# Reading an Interface: A Nanobody Against the Endoribonuclease YbeY

The target is YbeY, a bacterial endoribonuclease that takes part in ribosomal RNA maturation. The binder is a nanobody of 119 residues. Its three variable loops (CDR1, CDR2 and CDR3) make the contacts discussed here. Structures, contacts and changes in binding were all computed, never measured. Residues are numbered sequentially along each chain.

Target sequence: MALAVRNLQRRIRLSPARVGRTVRIALRCLGRADRDVHVSLVDDAVIRRLNARYLGRSSRTDVLAFNLEIPGGSVLLGEVIVSADTAARQAARLYVPVALEVDLLAVHGLLHLVGYDDAEPAEARLMHERAREILSCSADRPVPARLWSGLLRA

Starting nanobody: QVQLAETGGGLVQPGGARTLSCAASESSVKLTAMGWYRQAPGKPRELVAEINLYGSAEYGDSLKGRFTISRDNAANTVNLQMNNLAPEDTALYYCNAWHARGKLVRQYWGQGTQVTVSS

Predicted starting complex, target first:
Amino acid sequence: MALAVRNLQRRIRLSPARVGRTVRIALRCLGRADRDVHVSLVDDAVIRRLNARYLGRSSRTDVLAFNLEIPGGSVLLGEVIVSADTAARQAARLYVPVALEVDLLAVHGLLHLVGYDDAEPAEARLMHERAREILSCSADRPVPARLWSGLLRA
Amino acid sequence: QVQLAETGGGLVQPGGARTLSCAASESSVKLTAMGWYRQAPGKPRELVAEINLYGSAEYGDSLKGRFTISRDNAANTVNLQMNNLAPEDTALYYCNAWHARGKLVRQYWGQGTQVTVSS
């Protein structure tokens, strides 16, 4: 899979290559290695505009997942949009590196694209467990437990 | 679960006009943005127009103000008025609509309606 991560903001120092590796590992763990996902790293202004246009909300958010599947179409599952600004604020609050928070948000968006849902408590627990498995598998170093407490509020 | 049905395609003379219409099924699913894309033979699918719940519209760059999108939220329909049609507007026109749940945004597509502009 070609690197399909676009960094469209300059306020937060991030590695698109790192995010791409995490997403590729996640796709493999999910049995979707033959599928493709695009990730865009944006600022709060961009993601707020998308939230308003496609979800009818005026606020900013941390991540949005756009399902772009066309029946009989390409291998593309969709696009995950991550606000680097919001990720940085959440990472600071949790005392974790911003890079790990961005990885978690990208994986969270990907899990939505493959059918996970966090509206109900039981489904949310399954989704969060899967995210922990994927990030622990993809990380070069142990992942701080503090990371999980921020996402579980979603 | 949401089905989109396009109408209004067909053969039209250069300089002519056409209105395309798209109706969503009676699904209880709340649609947010609705719009039109088109695909000419051998070309990628491109945005024609998109309109949100509040009537704010965006148009593809190549249309030069010839097309107008509108929607009826009560009827769950979206319309595309196309004026001054030219051969380059010949394409399969697809209705598109979006639904959001939590942080997931899903799109739906119609089967497409053919518009053919010939001299």

The site combines a helix (A52 to L55), a strand (V63 to N67), the nearby helix residues H112 and L113, and loops including G56, R57, D62 and D117 to E120. It offers greasy surface at L55 and F66, a positive charge at R53, and negative charges at D62, D117 and D118.

In the starting model, CDR1 and CDR2 sit over the target's R53 and Y54. CDR3 runs beside the strand, where the backbones of binder residues K103 and V105 hydrogen-bond with the backbones of the target's A65 and N67. This starting nanobody was the first current lead.

## 1. Q107→A

The replacement was in CDR3, where the binder's Q107 packed against the target's L68. In silico, the design performed about the same as the current lead, which was kept. A107 formed a backbone-to-backbone hydrogen bond with the target's N67, while the binder's T32 lost its packing on L55. The glutamine side chain probably contributed little in this context.

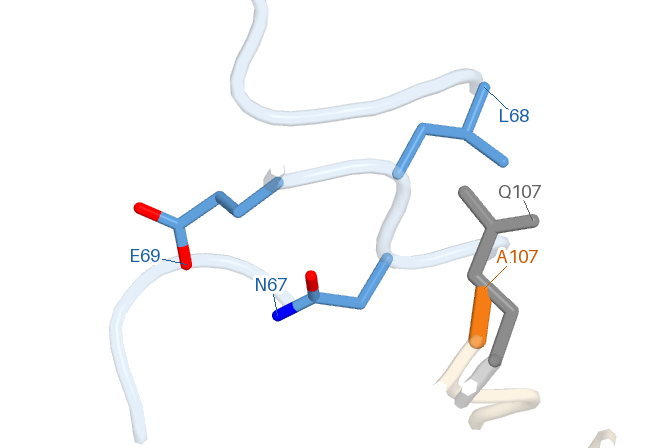
Close-up of Q107→A with target residues N67, L68 and E69; the old side chain is gray, the new one orange and the target's residues blue. The close-ups each come from a single predicted structure, whose polar contacts are dashed; the discussion ignores those that don't recur across predictions.

## 2. G102→P and R106→Y

Both replacements were in CDR3. The backbone of the binder's G102 hydrogen-bonded to the target's R57, and R106 made only slight contact with N67. The design was predicted to bind more weakly than the current lead, which stayed in place. The model did not place either new residue reliably, so contacts cannot explain the result. Proline's rigidity may have suited this loop poorly, but the pair was not separated.

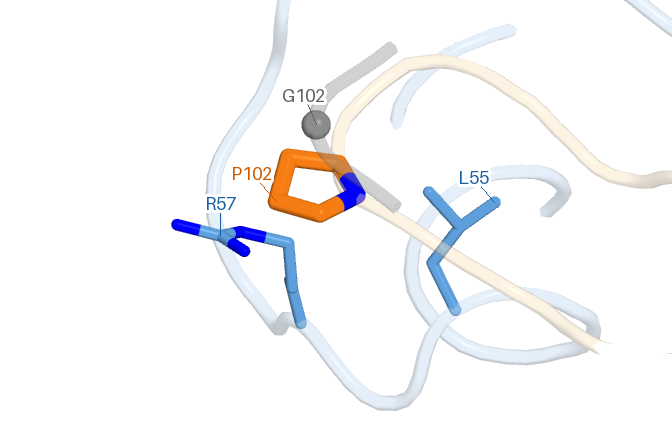
Close-up of G102→P with target residues L55 and R57.

## 3. A57→T and V105→A

In CDR2, the binder's A57 had no steady contact with the target. In CDR3, V105 packed on the target's Y54, L55 and F66, and its backbone paired with A65 and N67. This design was expected to be a stronger binder than the current lead and replaced it, carrying both replacements forward. T57 only grazed R53. A105 kept the backbone pairing and the packing on L55 and F66, but lost Y54. These contacts do not account for the gain, nor do they show which replacement produced it.

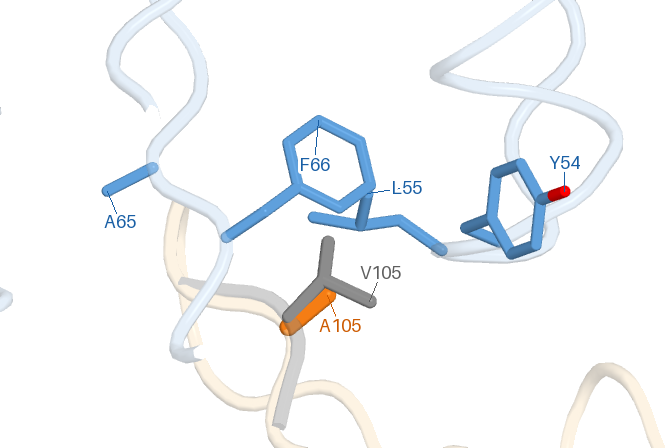
Close-up of V105→A with target residues Y54, L55, A65 and F66.

## 4. K103→H and L104→G

These CDR3 neighbors did different jobs. The binder's K103 formed a salt bridge with the target's D62 and a backbone pairing with A65, while L104 packed on A65 and H112. The predicted effect was strongly negative, and the current lead remained. H103 made many contacts, including hydrogen bonds to T61, D62 and D118, and the binder's R101 gained a salt bridge with E123. G104, however, had little contact left. Loss of leucine's greasy side chain is a plausible reason, though the two changes came together.

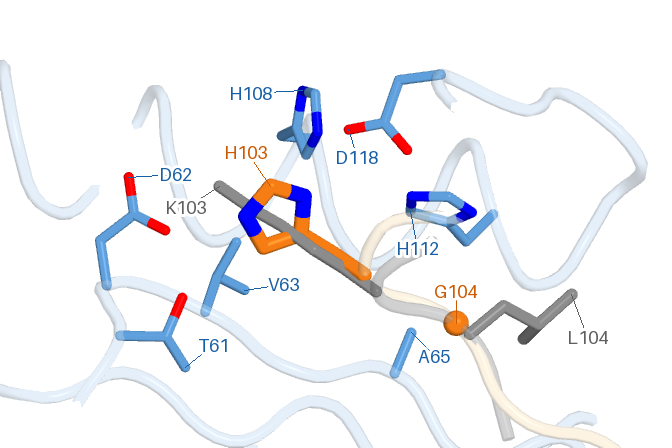
Close-up of K103→H and L104→G with target residues T61, D62, V63, A65, H108, H112 and D118.

## 5. E58→I and G102→S

In the current lead, the binder's E58 in CDR2 made only light contact with the target's R53. In CDR3, G102 used its backbone to hydrogen-bond to R57. The new design outperformed the current lead in silico, so both replacements were carried forward. I58 packed on R53. S102 kept the bond to R57 and added a hydrogen bond to D118. Elsewhere, N52 packed on R53, and the backbone of S56 hydrogen-bonded to it. Serine's polar side chain may have helped beside D118, but the two contributions cannot be divided.

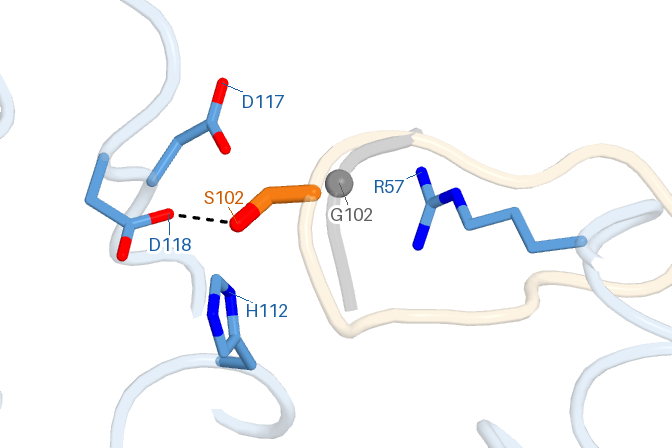
Close-up of G102→S with target residues R57, H112, D117 and D118.

## 6. S56→Y

The binder's S56, in CDR2, reached the target's R53 through a backbone hydrogen bond. With this replacement, the design was expected to be a weaker binder, and the current lead was retained. Y56 had only marginal contact with R53, and the hydrogen bond was gone. Tyrosine's bulk may have disturbed the close approach of the backbone.

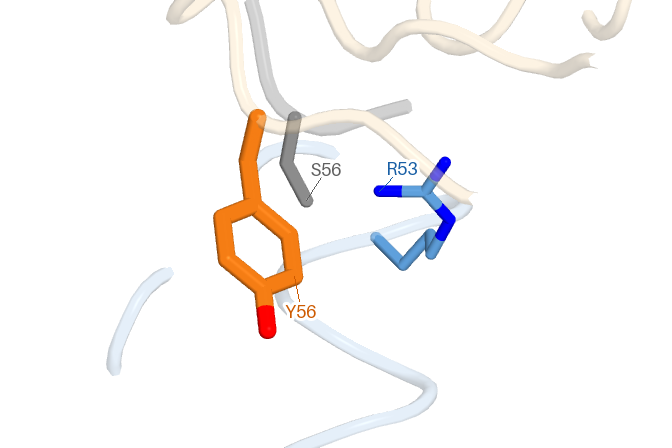
Close-up of S56→Y with target residue R53.

## 7. I58→R and R101→K

The binder's I58 packed on the target's R53 from CDR2. In CDR3, R101 packed on D117 and A119 and formed a salt bridge with D117. The design underperformed the current lead in silico and was not carried forward. R58 still packed on R53 and gained a hydrogen bond to the target's Y54, but it brought two positive charges close together. K101 kept the salt bridge and lost the packing. Repulsion at R53 is a likely contributor, although the lysine may also have mattered.

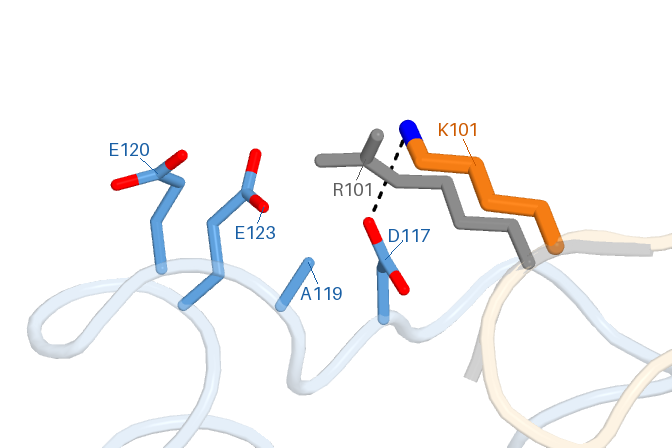
Close-up of R101→K with target residues D117, A119, E120 and E123.

## 8. S56→T

This replacement tested the binder's S56 with a side chain only modestly larger than serine. In the current lead, the S56 backbone hydrogen-bonded to the target's R53. The predicted effect was negative, and serine stayed. T56 lost that bond and kept only slight contact with R53. Even this small increase in size may be poorly tolerated here.

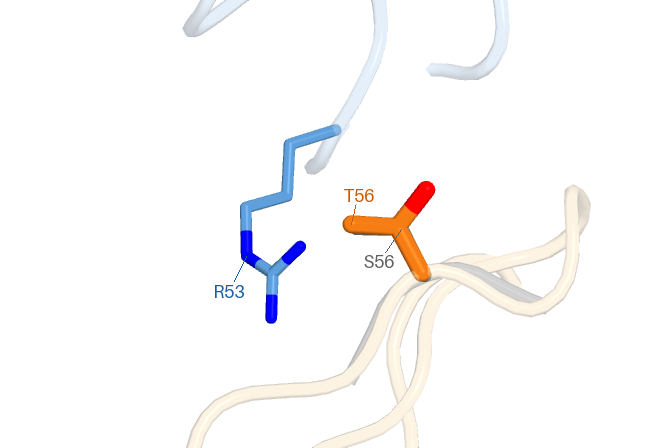
Close-up of S56→T with target residue R53.

## 9. S102→T and A105→F

In CDR3, the binder's S102 hydrogen-bonded to the target's R57 through its backbone and also to D118. A105 packed on L55 and F66 while its backbone paired with A65 and N67. The design was predicted to bind much more weakly, leaving the current lead unchanged. F105 kept the pairing and packed more widely, on Y54, L55, L64 and F66. T102 lost both hydrogen bonds, and the binder's T32 and R101 lost some packing. The extra aromatic contact evidently did not compensate in the prediction, perhaps because the larger side chains disturbed their surroundings.

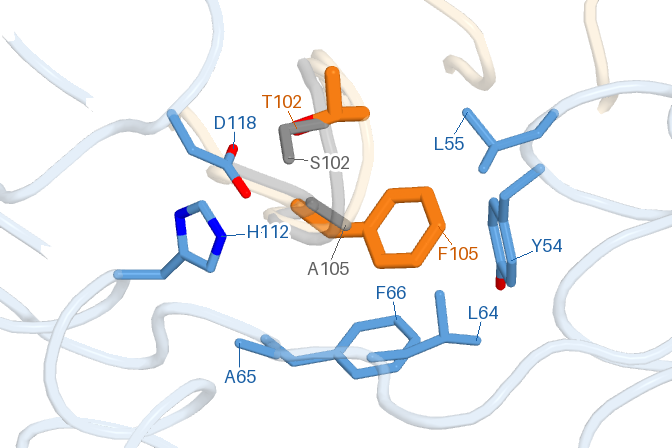
Close-up of A105→F and S102→T with target residues Y54, L55, L64, A65, F66, H112 and D118.

## 10. Y54→F and A105→D

The side chain of the binder's own Y54, in CDR2, hydrogen-bonded to the backbone of the target's G56. A105, in CDR3, packed on the target's L55 and F66 and paired through its backbone with A65 and N67. In silico, this design fell far short of the current lead, which was kept. Neither new residue had a reliable modelled position. A charged aspartate would be expected to fit poorly beside greasy L55 and F66, but the model cannot confirm that cause.

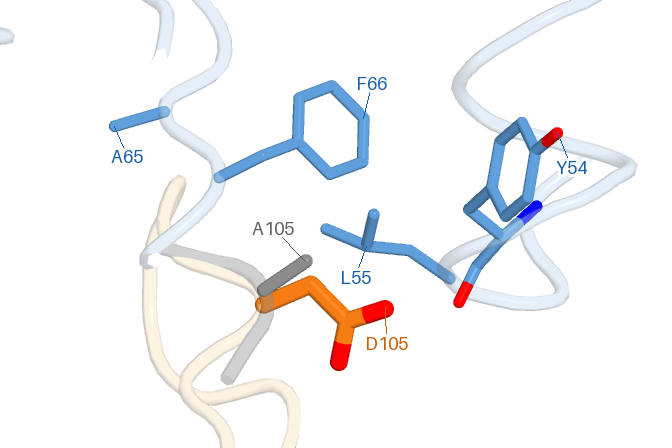
Close-up of A105→D with target residues Y54, L55, A65 and F66.

## 11. L53→P and Q107→D

The binder's L53 in CDR2 made slight contact with the target's G56. In CDR3, the Q107 side chain hydrogen-bonded to the backbone of N67. The design was expected to be a far weaker binder, and neither replacement was kept. With no dependable placement for P53 or D107, the contacts offer no explanation. Proline's restricted backbone may have contributed, but so may the new negative charge.

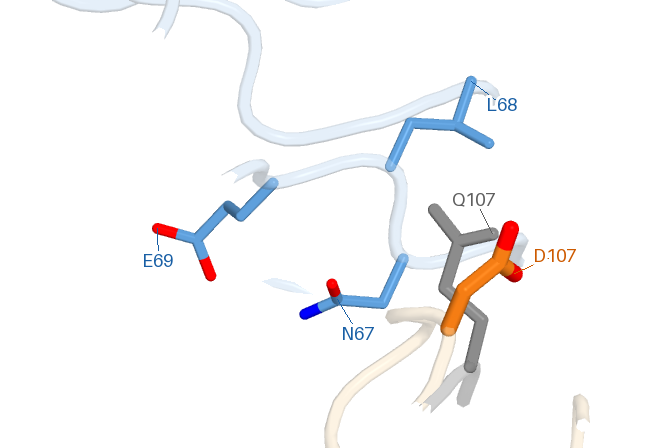
Close-up of Q107→D, with the variant laid onto the earlier design's pose, and target residues N67, L68 and E69.

## 12. S56→G

Here the binder's S56 lost its side chain altogether. Its contact with the target's R53 had come from the backbone. The prediction showed essentially no change, and the current lead kept serine. G56 retained the backbone hydrogen bond to R53, which suggests that the serine side chain itself added little.

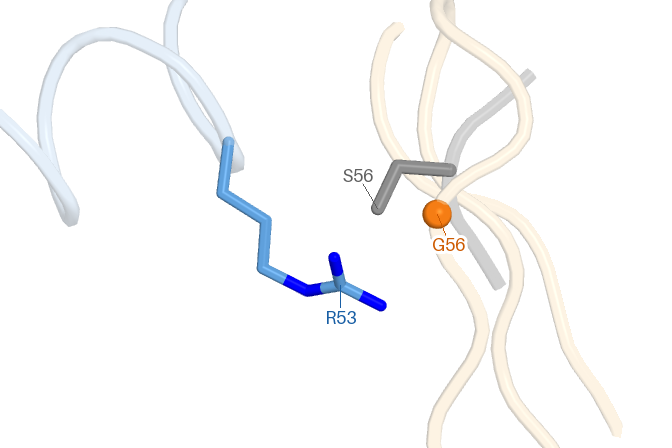
Close-up of S56→G with target residue R53.

## 13. K103→R

The binder's K103, in CDR3, formed a salt bridge with the target's D62 and paired through its backbone with A65. Predicted binding was about level with that of the current lead, which was not replaced. R103 kept both contacts, added a salt bridge with D118 and packed on V63, while the binder's R101 lost packing on D117. Both side chains carry the positive charge suited to this acidic spot, which may explain the similar result.

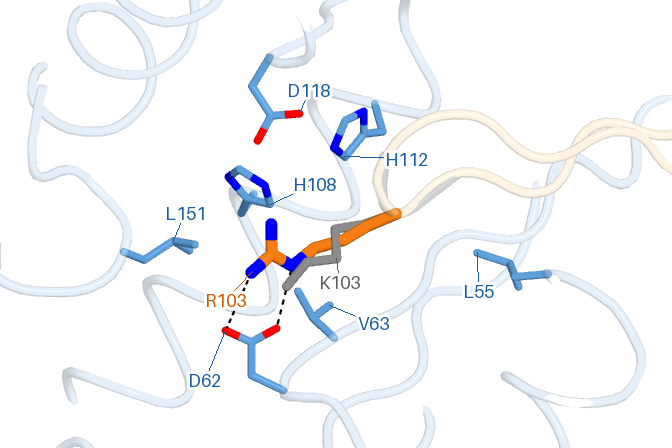
Close-up of K103→R with target residues L55, D62, V63, H108, H112, D118 and L151.

## 14. Y54→F and K103→R

The binder's Y54 side chain hydrogen-bonded to the backbone of the target's G56, and K103 bridged D62 while pairing with A65. The design neither gained nor lost appreciably in silico, so the current lead stood. F54 made only slight contact with A52. R103 again bridged D62 and D118 and packed on V63, and S56 gained a hydrogen bond to R53. Since K103→R alone was also neutral, the tyrosine's polar group seems to have mattered little here.

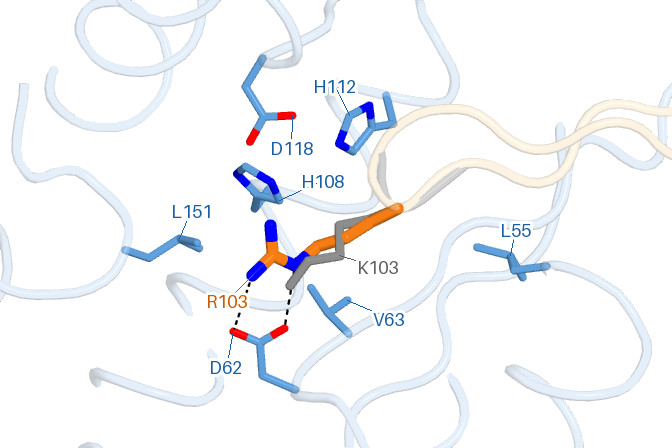
Close-up of K103→R in the design that also carries Y54→F, with target residues L55, D62, V63, H108, H112, D118 and L151.

## 15. N52→D

The binder's N52, in CDR2, packed on the target's R53. With this single replacement, the design was predicted to bind more tightly and became the current lead. D52 kept the packing and added a salt bridge with R53, although the binder's Y54 lost its hydrogen bond to the backbone of G56. A negative charge facing the arginine is the likely reason for the gain.

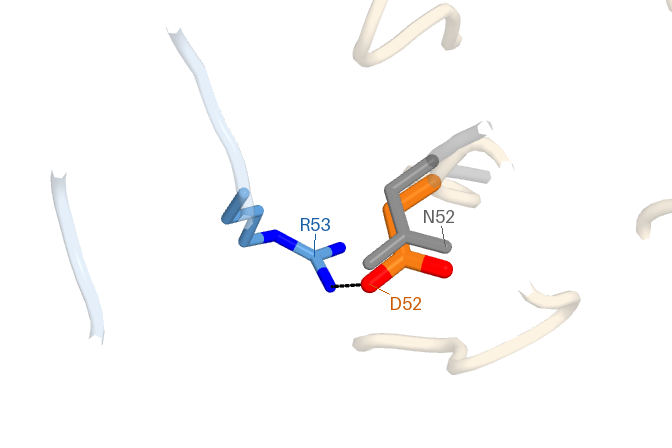
Close-up of N52→D with target residue R53.

## 16. E50→G and I58→L

The binder's E50 formed a salt bridge with the target's R53, hydrogen-bonded to it through the backbone, and both hydrogen-bonded to and packed on Y54. I58 packed on R53. The design was expected to be a weaker binder, so the current lead was kept. G50 and L58 made only light contact with R53, and D52 lost its salt bridge there. Some contacts appeared elsewhere, including packing of the binder's Y54 on A52. Removing E50's negative charge is a reasonable suspect, but leucine's share is unknown.

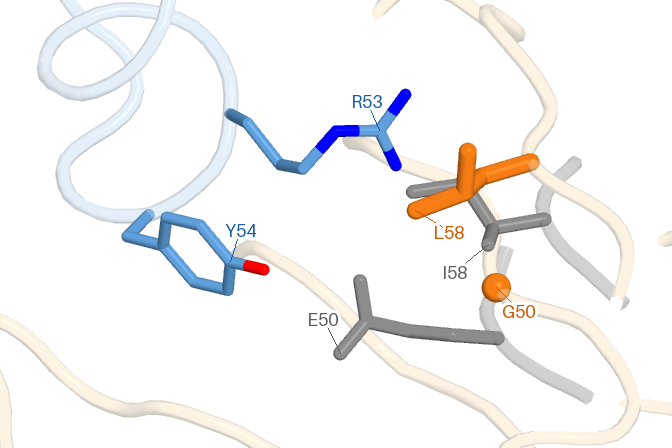
Close-up of E50→G and I58→L with target residues R53 and Y54.

## 17. L104→F

The binder's L104, in CDR3, packed on the target's A65 and H112. The replacement left predicted binding about the same, and leucine was retained. F104 packed on A65, N67, H112 and L113, and the binder's W109 gained packing on P71, while R101 lost packing on D117. Both side chains are large and greasy, which may explain why they were interchangeable in the prediction.

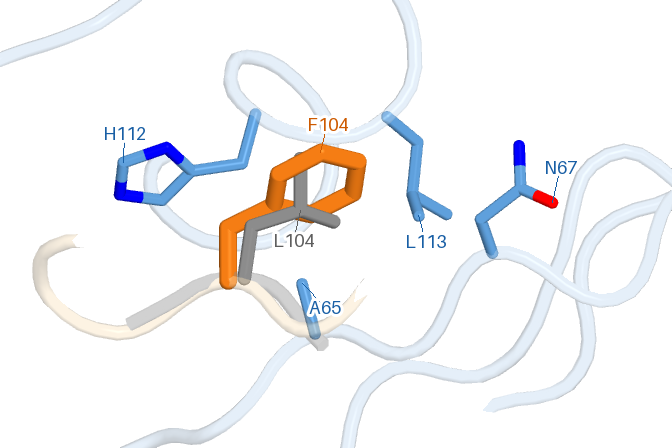
Close-up of L104→F with target residues A65, N67, H112 and L113.

## 18. A33→M and D52→N

In CDR1, the binder's A33 packed on the target's Y54. In CDR2, D52 packed on R53 and formed a salt bridge with it. The predicted effect was strongly negative, and the current lead was not replaced. M33 packed on R53 instead of Y54, N52 had no steady contact, and E50 lost its contacts with Y54 and its backbone hydrogen bond to R53. Loss of the D52 charge probably contributed, but the methionine may have too.

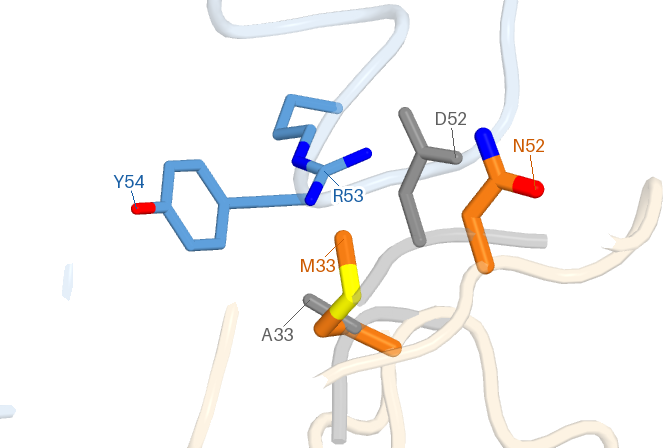
Close-up of A33→M and D52→N with target residues R53 and Y54.

## The final design

The best design overall was the one reached with N52→D. It also carries A57→T, E58→I, G102→S and V105→A, and is predicted to bind far more tightly than the starting nanobody.

Final nanobody: QVQLAETGGGLVQPGGARTLSCAASESSVKLTAMGWYRQAPGKPRELVAEIDLYGSTIYGDSLKGRFTISRDNAANTVNLQMNNLAPEDTALYYCNAWHARSKLARQYWGQGTQVTVSS

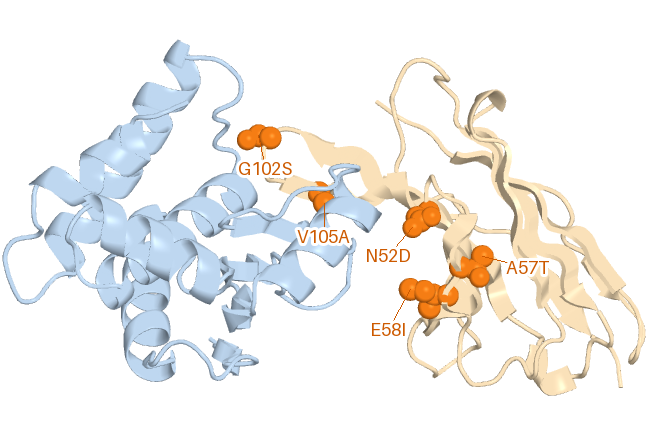
The whole final complex, with the target pale blue, the binder pale orange, and the side chains that differ from the start shown as orange spheres.

## What this target wants from a binder

The predictions favor negative charge in CDR2 facing the target's R53. Aspartate at binder position 52 has the clearest support, since it helped on its own. Glutamate at 50 also looks valuable, though it was removed only alongside another change. At 58, isoleucine arrived in a favorable pair; arginine and leucine appeared only in weaker pairs, and a second positive charge near R53 is best avoided. Position 56 favors a small residue: serine and glycine were equivalent, while threonine and tyrosine were worse.

In CDR3, position 103 favors a positive charge near D62, with lysine and arginine performing alike. Position 104 favors a large greasy side chain, either leucine or phenylalanine; glycine is a likely liability. Alanine at 105 belongs to the best design, while phenylalanine and aspartate there came only in much weaker pairs. Serine at 102 supports contacts with R57 and D118, and proline or threonine there looks risky, again from paired evidence. At 107, alanine was tolerated, while aspartate appeared only in a much weaker pair.

The binder's T32, W98 and A100 contact the target's Y54, L55 and F66 in the final model, but were never varied, so their importance remains open. Overall, the predictions favor matching charge at R53 and D62, keeping greasy contact near A65 and H112, and preserving the backbone pairing along the strand.